A binder for this site has to solve a mixed chemical problem. The target, a RES domain-containing protein from Alphaproteobacteria, offers a strand with backbone groups available for hydrogen bonding, surrounded by nonpolar patches and charges of both signs. A partner must cover the greasy parts without stranding the polar ones. All structures and binding effects described here are computed, not measured.

The target sequence: MRYTGLLYRALNPVYARDPMSGEGARRNGGRFNRPGRETLYTALAPDTAIREANQVGDLQPTTLVAYRADIGPLLDGRDSGLLAQYEFKPSMLADKGWRMKALLGEPVPTQELAETMIADGFAGLFVPSFVRGAGPDDVNLVLWQWDGMLELIDDDGRLSKPPQ

The starting design, an 88-residue minibinder: MTEEEFQKALRELAEALADYKARGIKQVVIKLPDDVTEEQIERIKEVVRREAGDDINVLLVIVFASPEIYDAFRERGYLVIDFGEGIQ

Modelled complex:
């Protein structure tokens, strides 16, 4: 499938210097990327992105970044039938222990799933948001490839100015 | 933003949040000035906690890169305001 529309990321204002880079995820690994795999973690709605980054009840301000997307091919991780073809259950997407497994050098099932989907030629994966307060309308799009398919929105050049 | 301008904006925010609460508005996003300091952020958070409490879900955002983002928040049911400029 393909997605055309807006995508969002909520970034710490101090570190929002390169919103097109997946380098942080590449360096550290993430739920859906092994260390070494450049990855962008985006959301389909602006409030979803903020909830992912800052836990809503803390009132911490964020730099909200938006992109125009025309991106594919994508997989829909909200489709349990699709996940079953990868021998994966929806509950496994929410693996709360992935950070500890990564630190211990153990296999991380969500990272292994990502590598299989990448090898099958997919640029990204829709997943539900797993953060506290998320509802059924809170959806993330994990991106492994976005060259030529994602355009940063910066109408006033505001993203090039560091916070003071 | 001068301290005088900031104080005026804080009073306006407090009045706006009280009005929103009375009108039953549940979700608000506040765009902060690009040059807001950490001290100013803490003062804004204090006003939000006092006036909105648990009655209004408030989000604070420093950068909107495009007017399209305002519409995206509205589609999610948020009232959008710029700190110091009122309702958008």
């Amino acid at each position: 499938m393909r997605y055309t529309g807006l995508l969002y990321r909520a970034l710490n204002p101090v570190y929002a210097r390169d919103p097109m880079s997946g380098e942080g995820a590449r360096r550290n690994g993430g739920r859906f990327n092994r260390p070494g795999r450049e990855t962008l973690y985006t959301a389909l709605a602006p409030d979803t992105a903020i909830r992912e980054a800052n836990q809503v009840g803390d009132l911490q301000p964020t730099t909200l970044v938006a992109y125009r997307a025309d991106i594919g091919p994508l997989l829909d991780g909200r489709d349990s039938g699709l996940l079953a073809q990868y021998e994966f259950k929806p509950s496994m997407l929410a693996d709360k222990g992935w950070r500890m497994k990564a630190l211990l050098g153990e296999p991380v099932p969500t990272q292994e799933l990502a590598e299989t989907m990448i090898a099958d030629g997919f640029a990204g994966l829709f997943v539900p948001s797993f953060v506290r307060g998320a509802g059924p309308d809170d959806v993330n799009l994990v991106l492994w490839q976005w060259d030529g398919m994602l355009e940063l929105i910066d109408d006033d050049g505001r993203l090039s100015k560091p916070p003071q | 933003m001068t301290e005088e301008e900031f104080q005026k904006a804080l009073r306006e925010l407090a009045e706006a949040l009280a009005d929103y609460k009375a009108r039953g508005i549940k979700q608000v996003v506040i765009k902060l000035p690009d040059d807001v300091t950490e001290e100013q952020i803490e003062r804004i958070k204090e006003v939000v906690r006092r006036e909105a409490g648990d009655d209004i879900n408030v989000l604070l955002v420093i950068v909107f890169a495009s007017p399209e983002i305002y519409d995206a928040f509205r589609e999610r049911g948020y009232l959008v305001i710029d700190f110091g400029e009122g309702i958008q």

At the outset, the binder's second strand pairs with the target's backbone at T62, and its third helix lies across target P46 and D47. Each trial modifies the current lead, the best design so far.

The first trial combines V58F, A65V and E68R, and this form is predicted to perform far worse than the starting design. Binder E68 has a salt bridge to target R68, so the swap turns attraction into like-charge repulsion, a plausible cause. The new loop valine gains contacts, including target I153 and L159, while the phenylalanine only grazes the target. Extra contact evidently cannot rescue the combination.

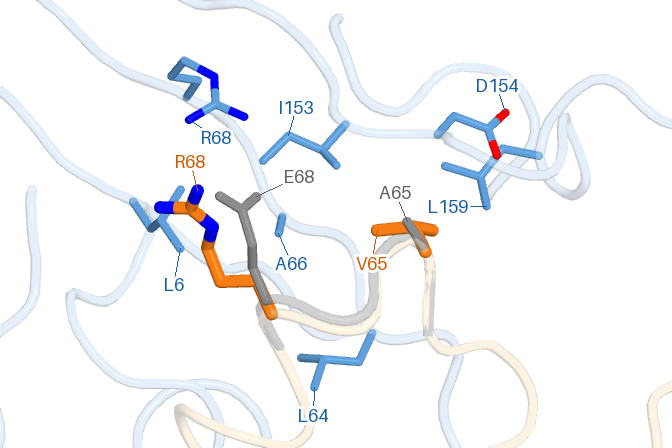
A65V and E68R near target A66, R68 and I153, with old side chains in gray, new ones in orange and target residues in blue. Dashes in these pictures mark polar contacts in a single prediction; the text goes by what most predictions agree on, which may be fewer bonds.

With F64I, S66K and P67K, the predicted verdict is improvement. Binder F64 hardly reaches the target, whereas isoleucine nestles against target T63, V65, D154 and L159 and makes a backbone hydrogen bond to target L64. Its branched shape suits a strand, which may help. The lysines, in the third helix, only brush target D155. Credit cannot be divided, and all three swaps enter the current lead.

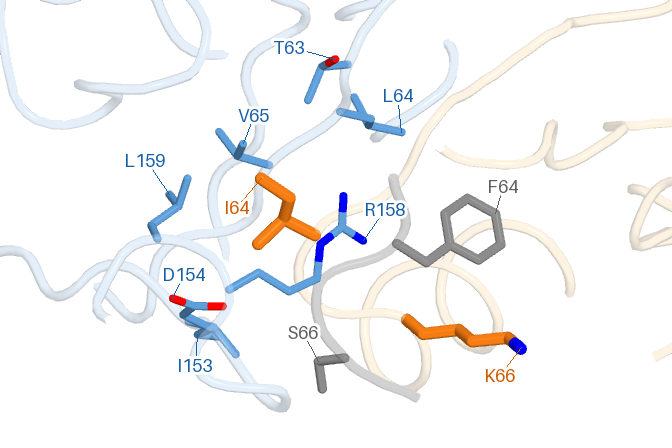
F64I and S66K with target T63, V65, D154 and L159.

Next, I62W raises the predicted affinity. The binder's strand keeps its backbone bonds to target T62 and L64, and the broad tryptophan ring adds contact with target P13, P61, T62 and T63. Aromatic faces sit well against proline rings, which probably explains some of the gain. This swap comes alone, so it earns the credit, and it is carried forward.

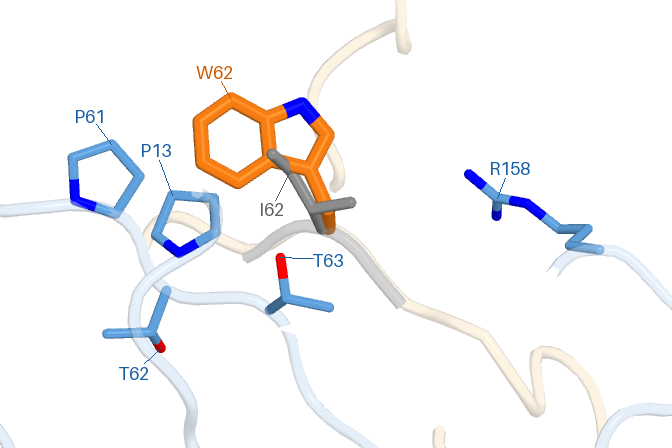
I62W with target P13, P61, T62 and T63.

As long as L59Y and A65G are included, the binder is expected to outbind the current lead. On the binder's second strand, tyrosine gives up leucine's contact with target D47, keeps target I50 and adds a hydrogen bond to target R51. In the loop, glycine trades alanine's packing for a backbone bond to target I153, perhaps because it lets the chain approach closely. Both swaps stay.

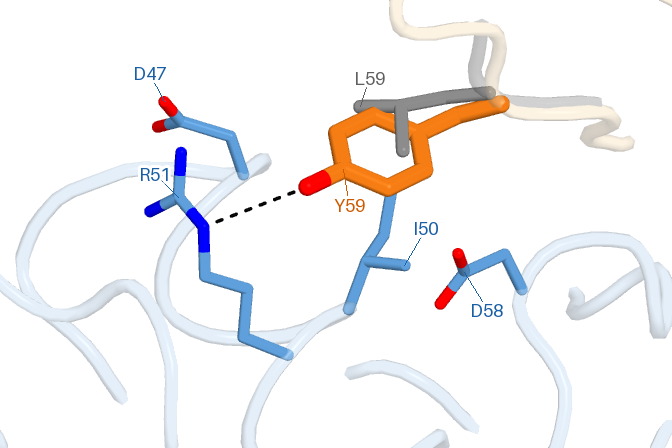
L59Y with target D47, I50 and R51.

Taken on its own, L32W appears to disfavor binding in the model. This binder loop leucine rests on target P61, which the tryptophan scarcely touches. Binder L60 also loses its contact with that proline and its backbone bond to target T62. The larger ring seems to unsettle the strand pairing nearby.

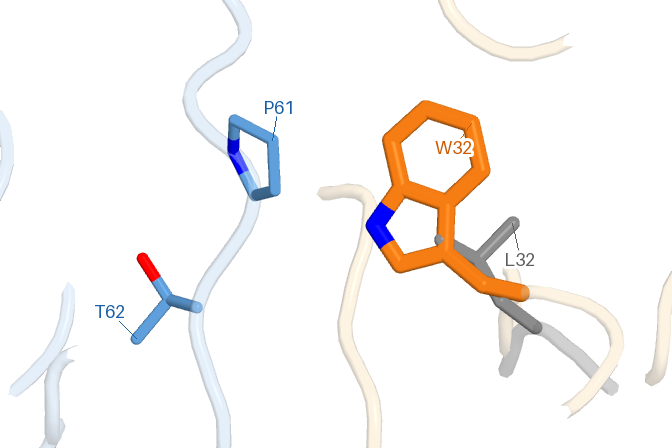
L32W with target P61 and T62.

Per the model, R49D with G65L sharply lowers affinity. Binder position 49, in the second helix, is marginal to the interface with either residue. Leucine in the loop, however, loses glycine's backbone bond to target I153. Valine at this position also belongs to a much weaker design, suggesting little tolerance for bulk, though neither swap is tested alone.

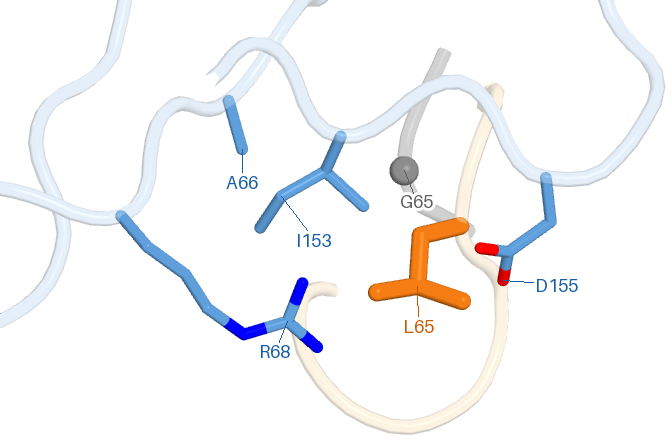
G65L with target A66, I153 and D155.

The form carrying V63I, K66H and F73L performs worse than the current lead in the prediction. Binder F73, on the third helix, spans target P46, D47, I50 and L64, but leucine reaches neither I50 nor L64. That thinner coverage is the likeliest cost, since binder position 63 stays peripheral and the histidine preserves the backbone-mediated bond to target D155.

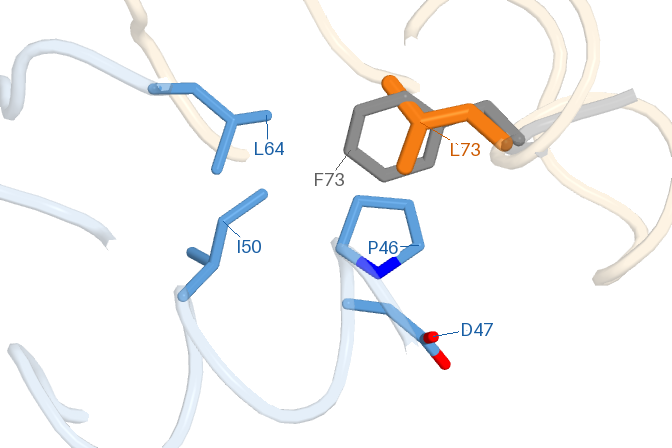
F73L with target P46, D47, I50 and L64.

If K45E and K66N are introduced, the computed result is impaired binding. Glutamate in the binder's second helix still touches target L59 but lacks lysine's hydrogen bond to target Q60. Asparagine bonds to target D156 instead of D155, and the binder's backbone bonds to target A66 and I153 disappear. Both swaps also remove positive charge, which may matter near the target's aspartates.

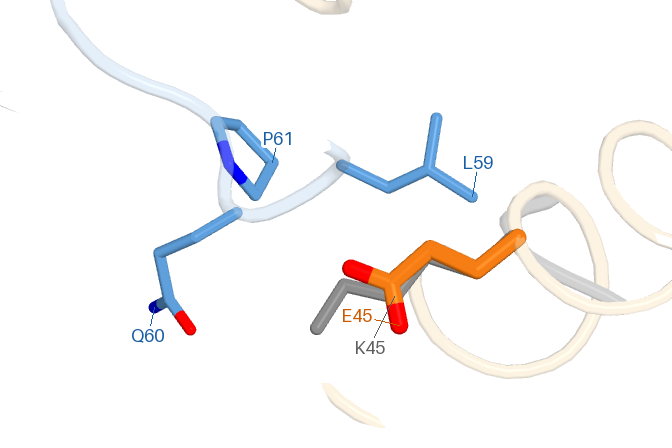
K45E with target L59, Q60 and P61.

For D34E, R49K and F73Y, predicted affinity goes down. Binder D34, in a loop, forms salt bridges with target R158 and K161, while the longer glutamate keeps only R158. Tyrosine loses target I50, perhaps because its hydroxyl suits that nonpolar spot poorly. The lysine's new contact with target L59 does not make up the difference.

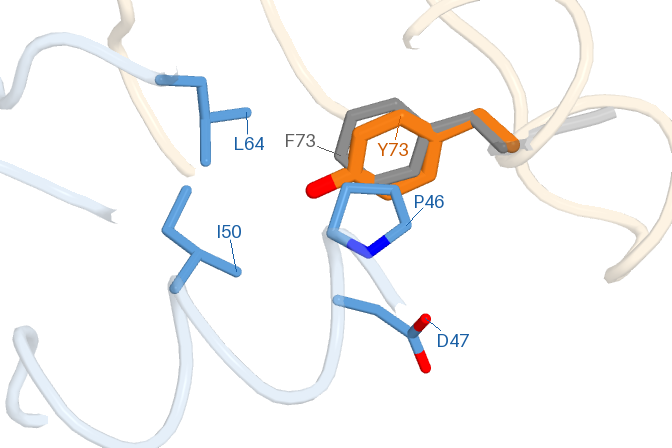
F73Y with target P46, D47, I50 and L64.

With I41L, V61S and R76L in place, the binder is expected to underperform the current lead. Binder R76, on the third helix, forms salt bridges with target D47 and D138. Leucine touches target P46 and D47 but cannot answer the negative charge, a likely penalty. Elsewhere, the binder's new L41 keeps contact with target P61, and its S61 adds a hydrogen bond to target T62.

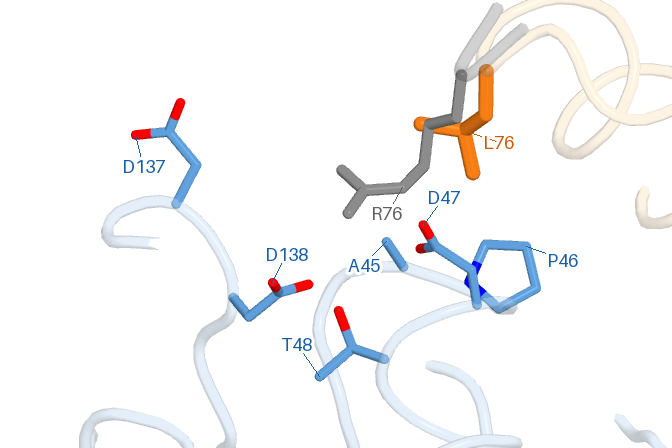
R76L with target P46, D47 and D138.

Taken together, L60I and Y78H appear to weaken predicted binding. The isoleucine preserves the strand's contacts with target P61 and T62. Binder Y78, in a loop, hydrogen bonds to target D47 and R51, whereas the shorter histidine reaches only D47. Backbone bonds to target A66 and I153 also vanish farther along, so the cause may not be local.

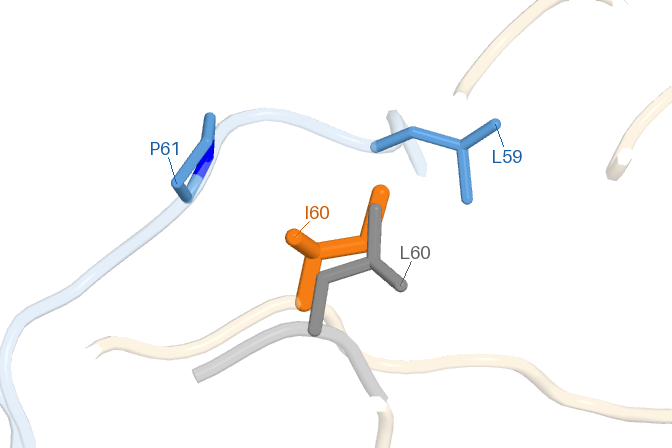
L60I with target L59 and P61.

According to the model, V61F, F73Y and R76K probably lower affinity. The new strand phenylalanine touches target L64, just as valine does. Tyrosine finds a hydrogen bond to the backbone of target P46 but again loses target I50. Lysine keeps the salt bridge to target D47 and drops D138, suggesting that arginine's reach and forked tip matter as well as its charge.

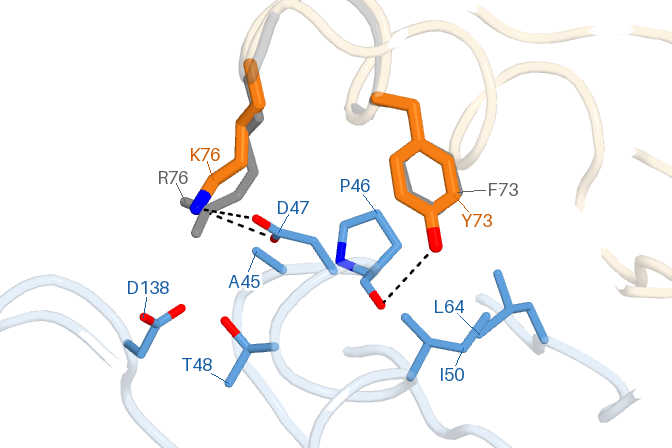
F73Y and R76K with target P46, D47, I50 and D138.

The D34E, K66R and A72M form is predicted to bind far less well than the current lead. Glutamate again misses target K161. Arginine gives up the bond to target D155 and lies against target L6, A66 and I153, bringing its positive charge close to target R68. That repulsion could explain much of the drop, as methionine in the third helix keeps alanine's partners, target Y8 and P46.

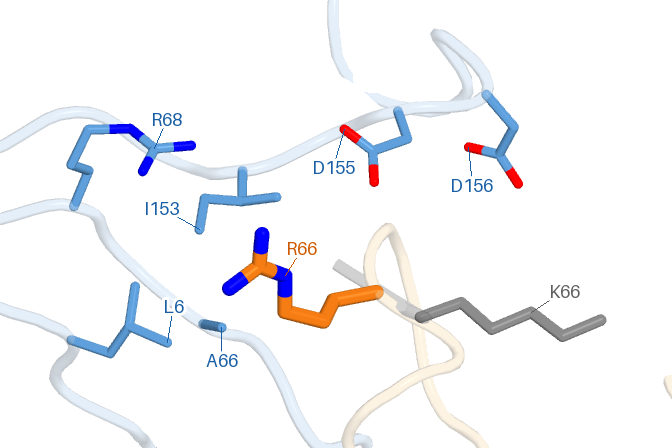
K66R with target L6, R68, I153 and D155.

Introducing L32A leads to a predicted impairment. Alanine is too short to maintain leucine's contact with target P61, and binder L60 again loses its backbone bond to target T62. With both a larger and a smaller residue faring worse on their own, leucine looks well sized for this loop position.

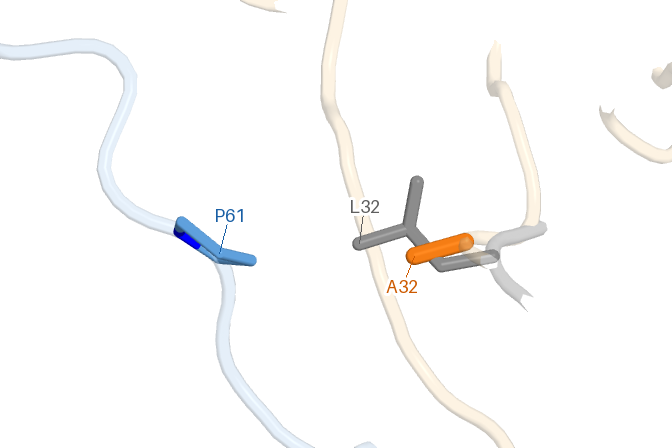
L32A with target P61.

Computed affinity also falls with K45A, W62Y and K66S. Tyrosine retains the strand's backbone bonds and contacts with target P13, P61 and T63, but misses target R158, which the tryptophan touches in the current lead. Alanine cannot hydrogen bond to target Q60, and serine loses the bond to target D155. Several modest losses may be adding up.

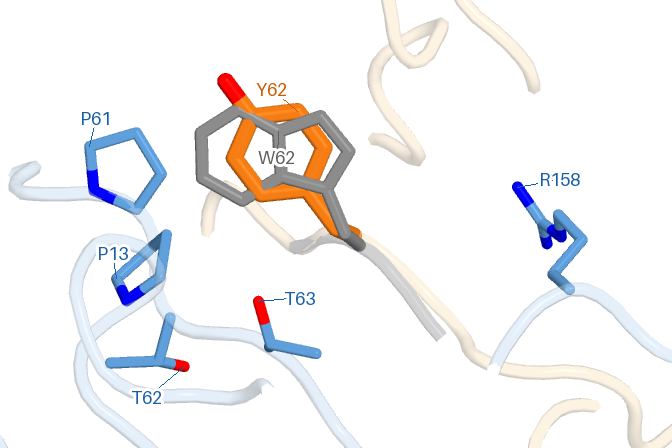
W62Y with target P13, P61, T63 and R158.

A binder containing I41W, V58M and I64R is expected to trail the current lead. Arginine keeps the backbone bonds to target L64 and A66 but sheds isoleucine's contacts with target T63, D154 and R158. A long, charged chain seems a poor substitute for a compact nonpolar one here. The tryptophan still meets target P61, and the methionine remains at the fringe.

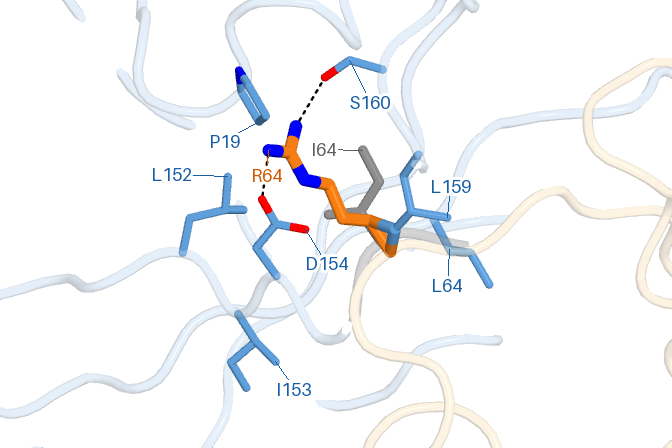
I64R with target L64, D154 and L159.

In the model, V58H together with Y59E strongly disfavors binding. Glutamate still touches target I50 but loses tyrosine's hydrogen bond to target R51, and its charge may be unwelcome near target D47. Histidine makes no lasting contact. Binder K45 and V48 also lose their hold on target L59, suggesting that this end of the interface loosens.

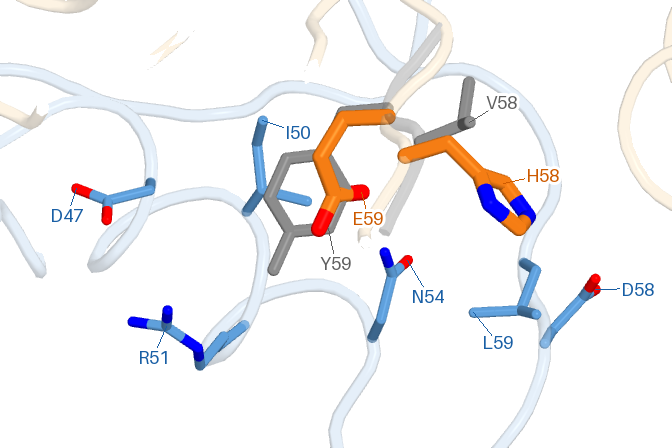
Y59E and V58H with target D47, I50, R51 and L59.

The best design overall is the one from the fourth trial, carrying L59Y, I62W, F64I, A65G, S66K and P67K. It is predicted to bind far better than the start, with a confidently modelled interface.

Its sequence: MTEEEFQKALRELAEALADYKARGIKQVVIKLPDDVTEEQIERIKEVVRREAGDDINVYLVWVIGKKEIYDAFRERGYLVIDFGEGIQ

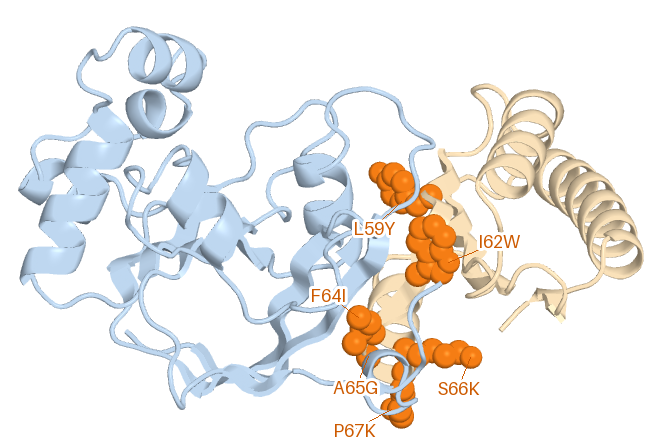
The final complex, with the target in pale blue, the binder in pale orange and side chains that differ from the start as orange spheres.

For this target, the predictions favor a binder strand paired with target T62, L64 and A66. Along it, they favor tyrosine at binder position 59 to reach target R51, a large aromatic at 62 against target P13 and P61, and a compact nonpolar residue at 64, followed by glycine. Binder L32 supplies a medium-sized contact with target P61, and binder F73 covers the patch around target I50.

Around this core, the favored binder charges are D34 facing target R158 and K161, K45 at target Q60, K66 near target D155, E68 opposite target R68, and R76 between target D47 and D138. Binder Y78 links target D47 and R51. The predictions argue against positive charge close to target R68, bulk at binder position 65, acid at 59, and replacing the leucine at 32 with something much larger or smaller. Only the preferences at binder positions 32 and 62 rest on isolated swaps, and the others are inferred from combinations.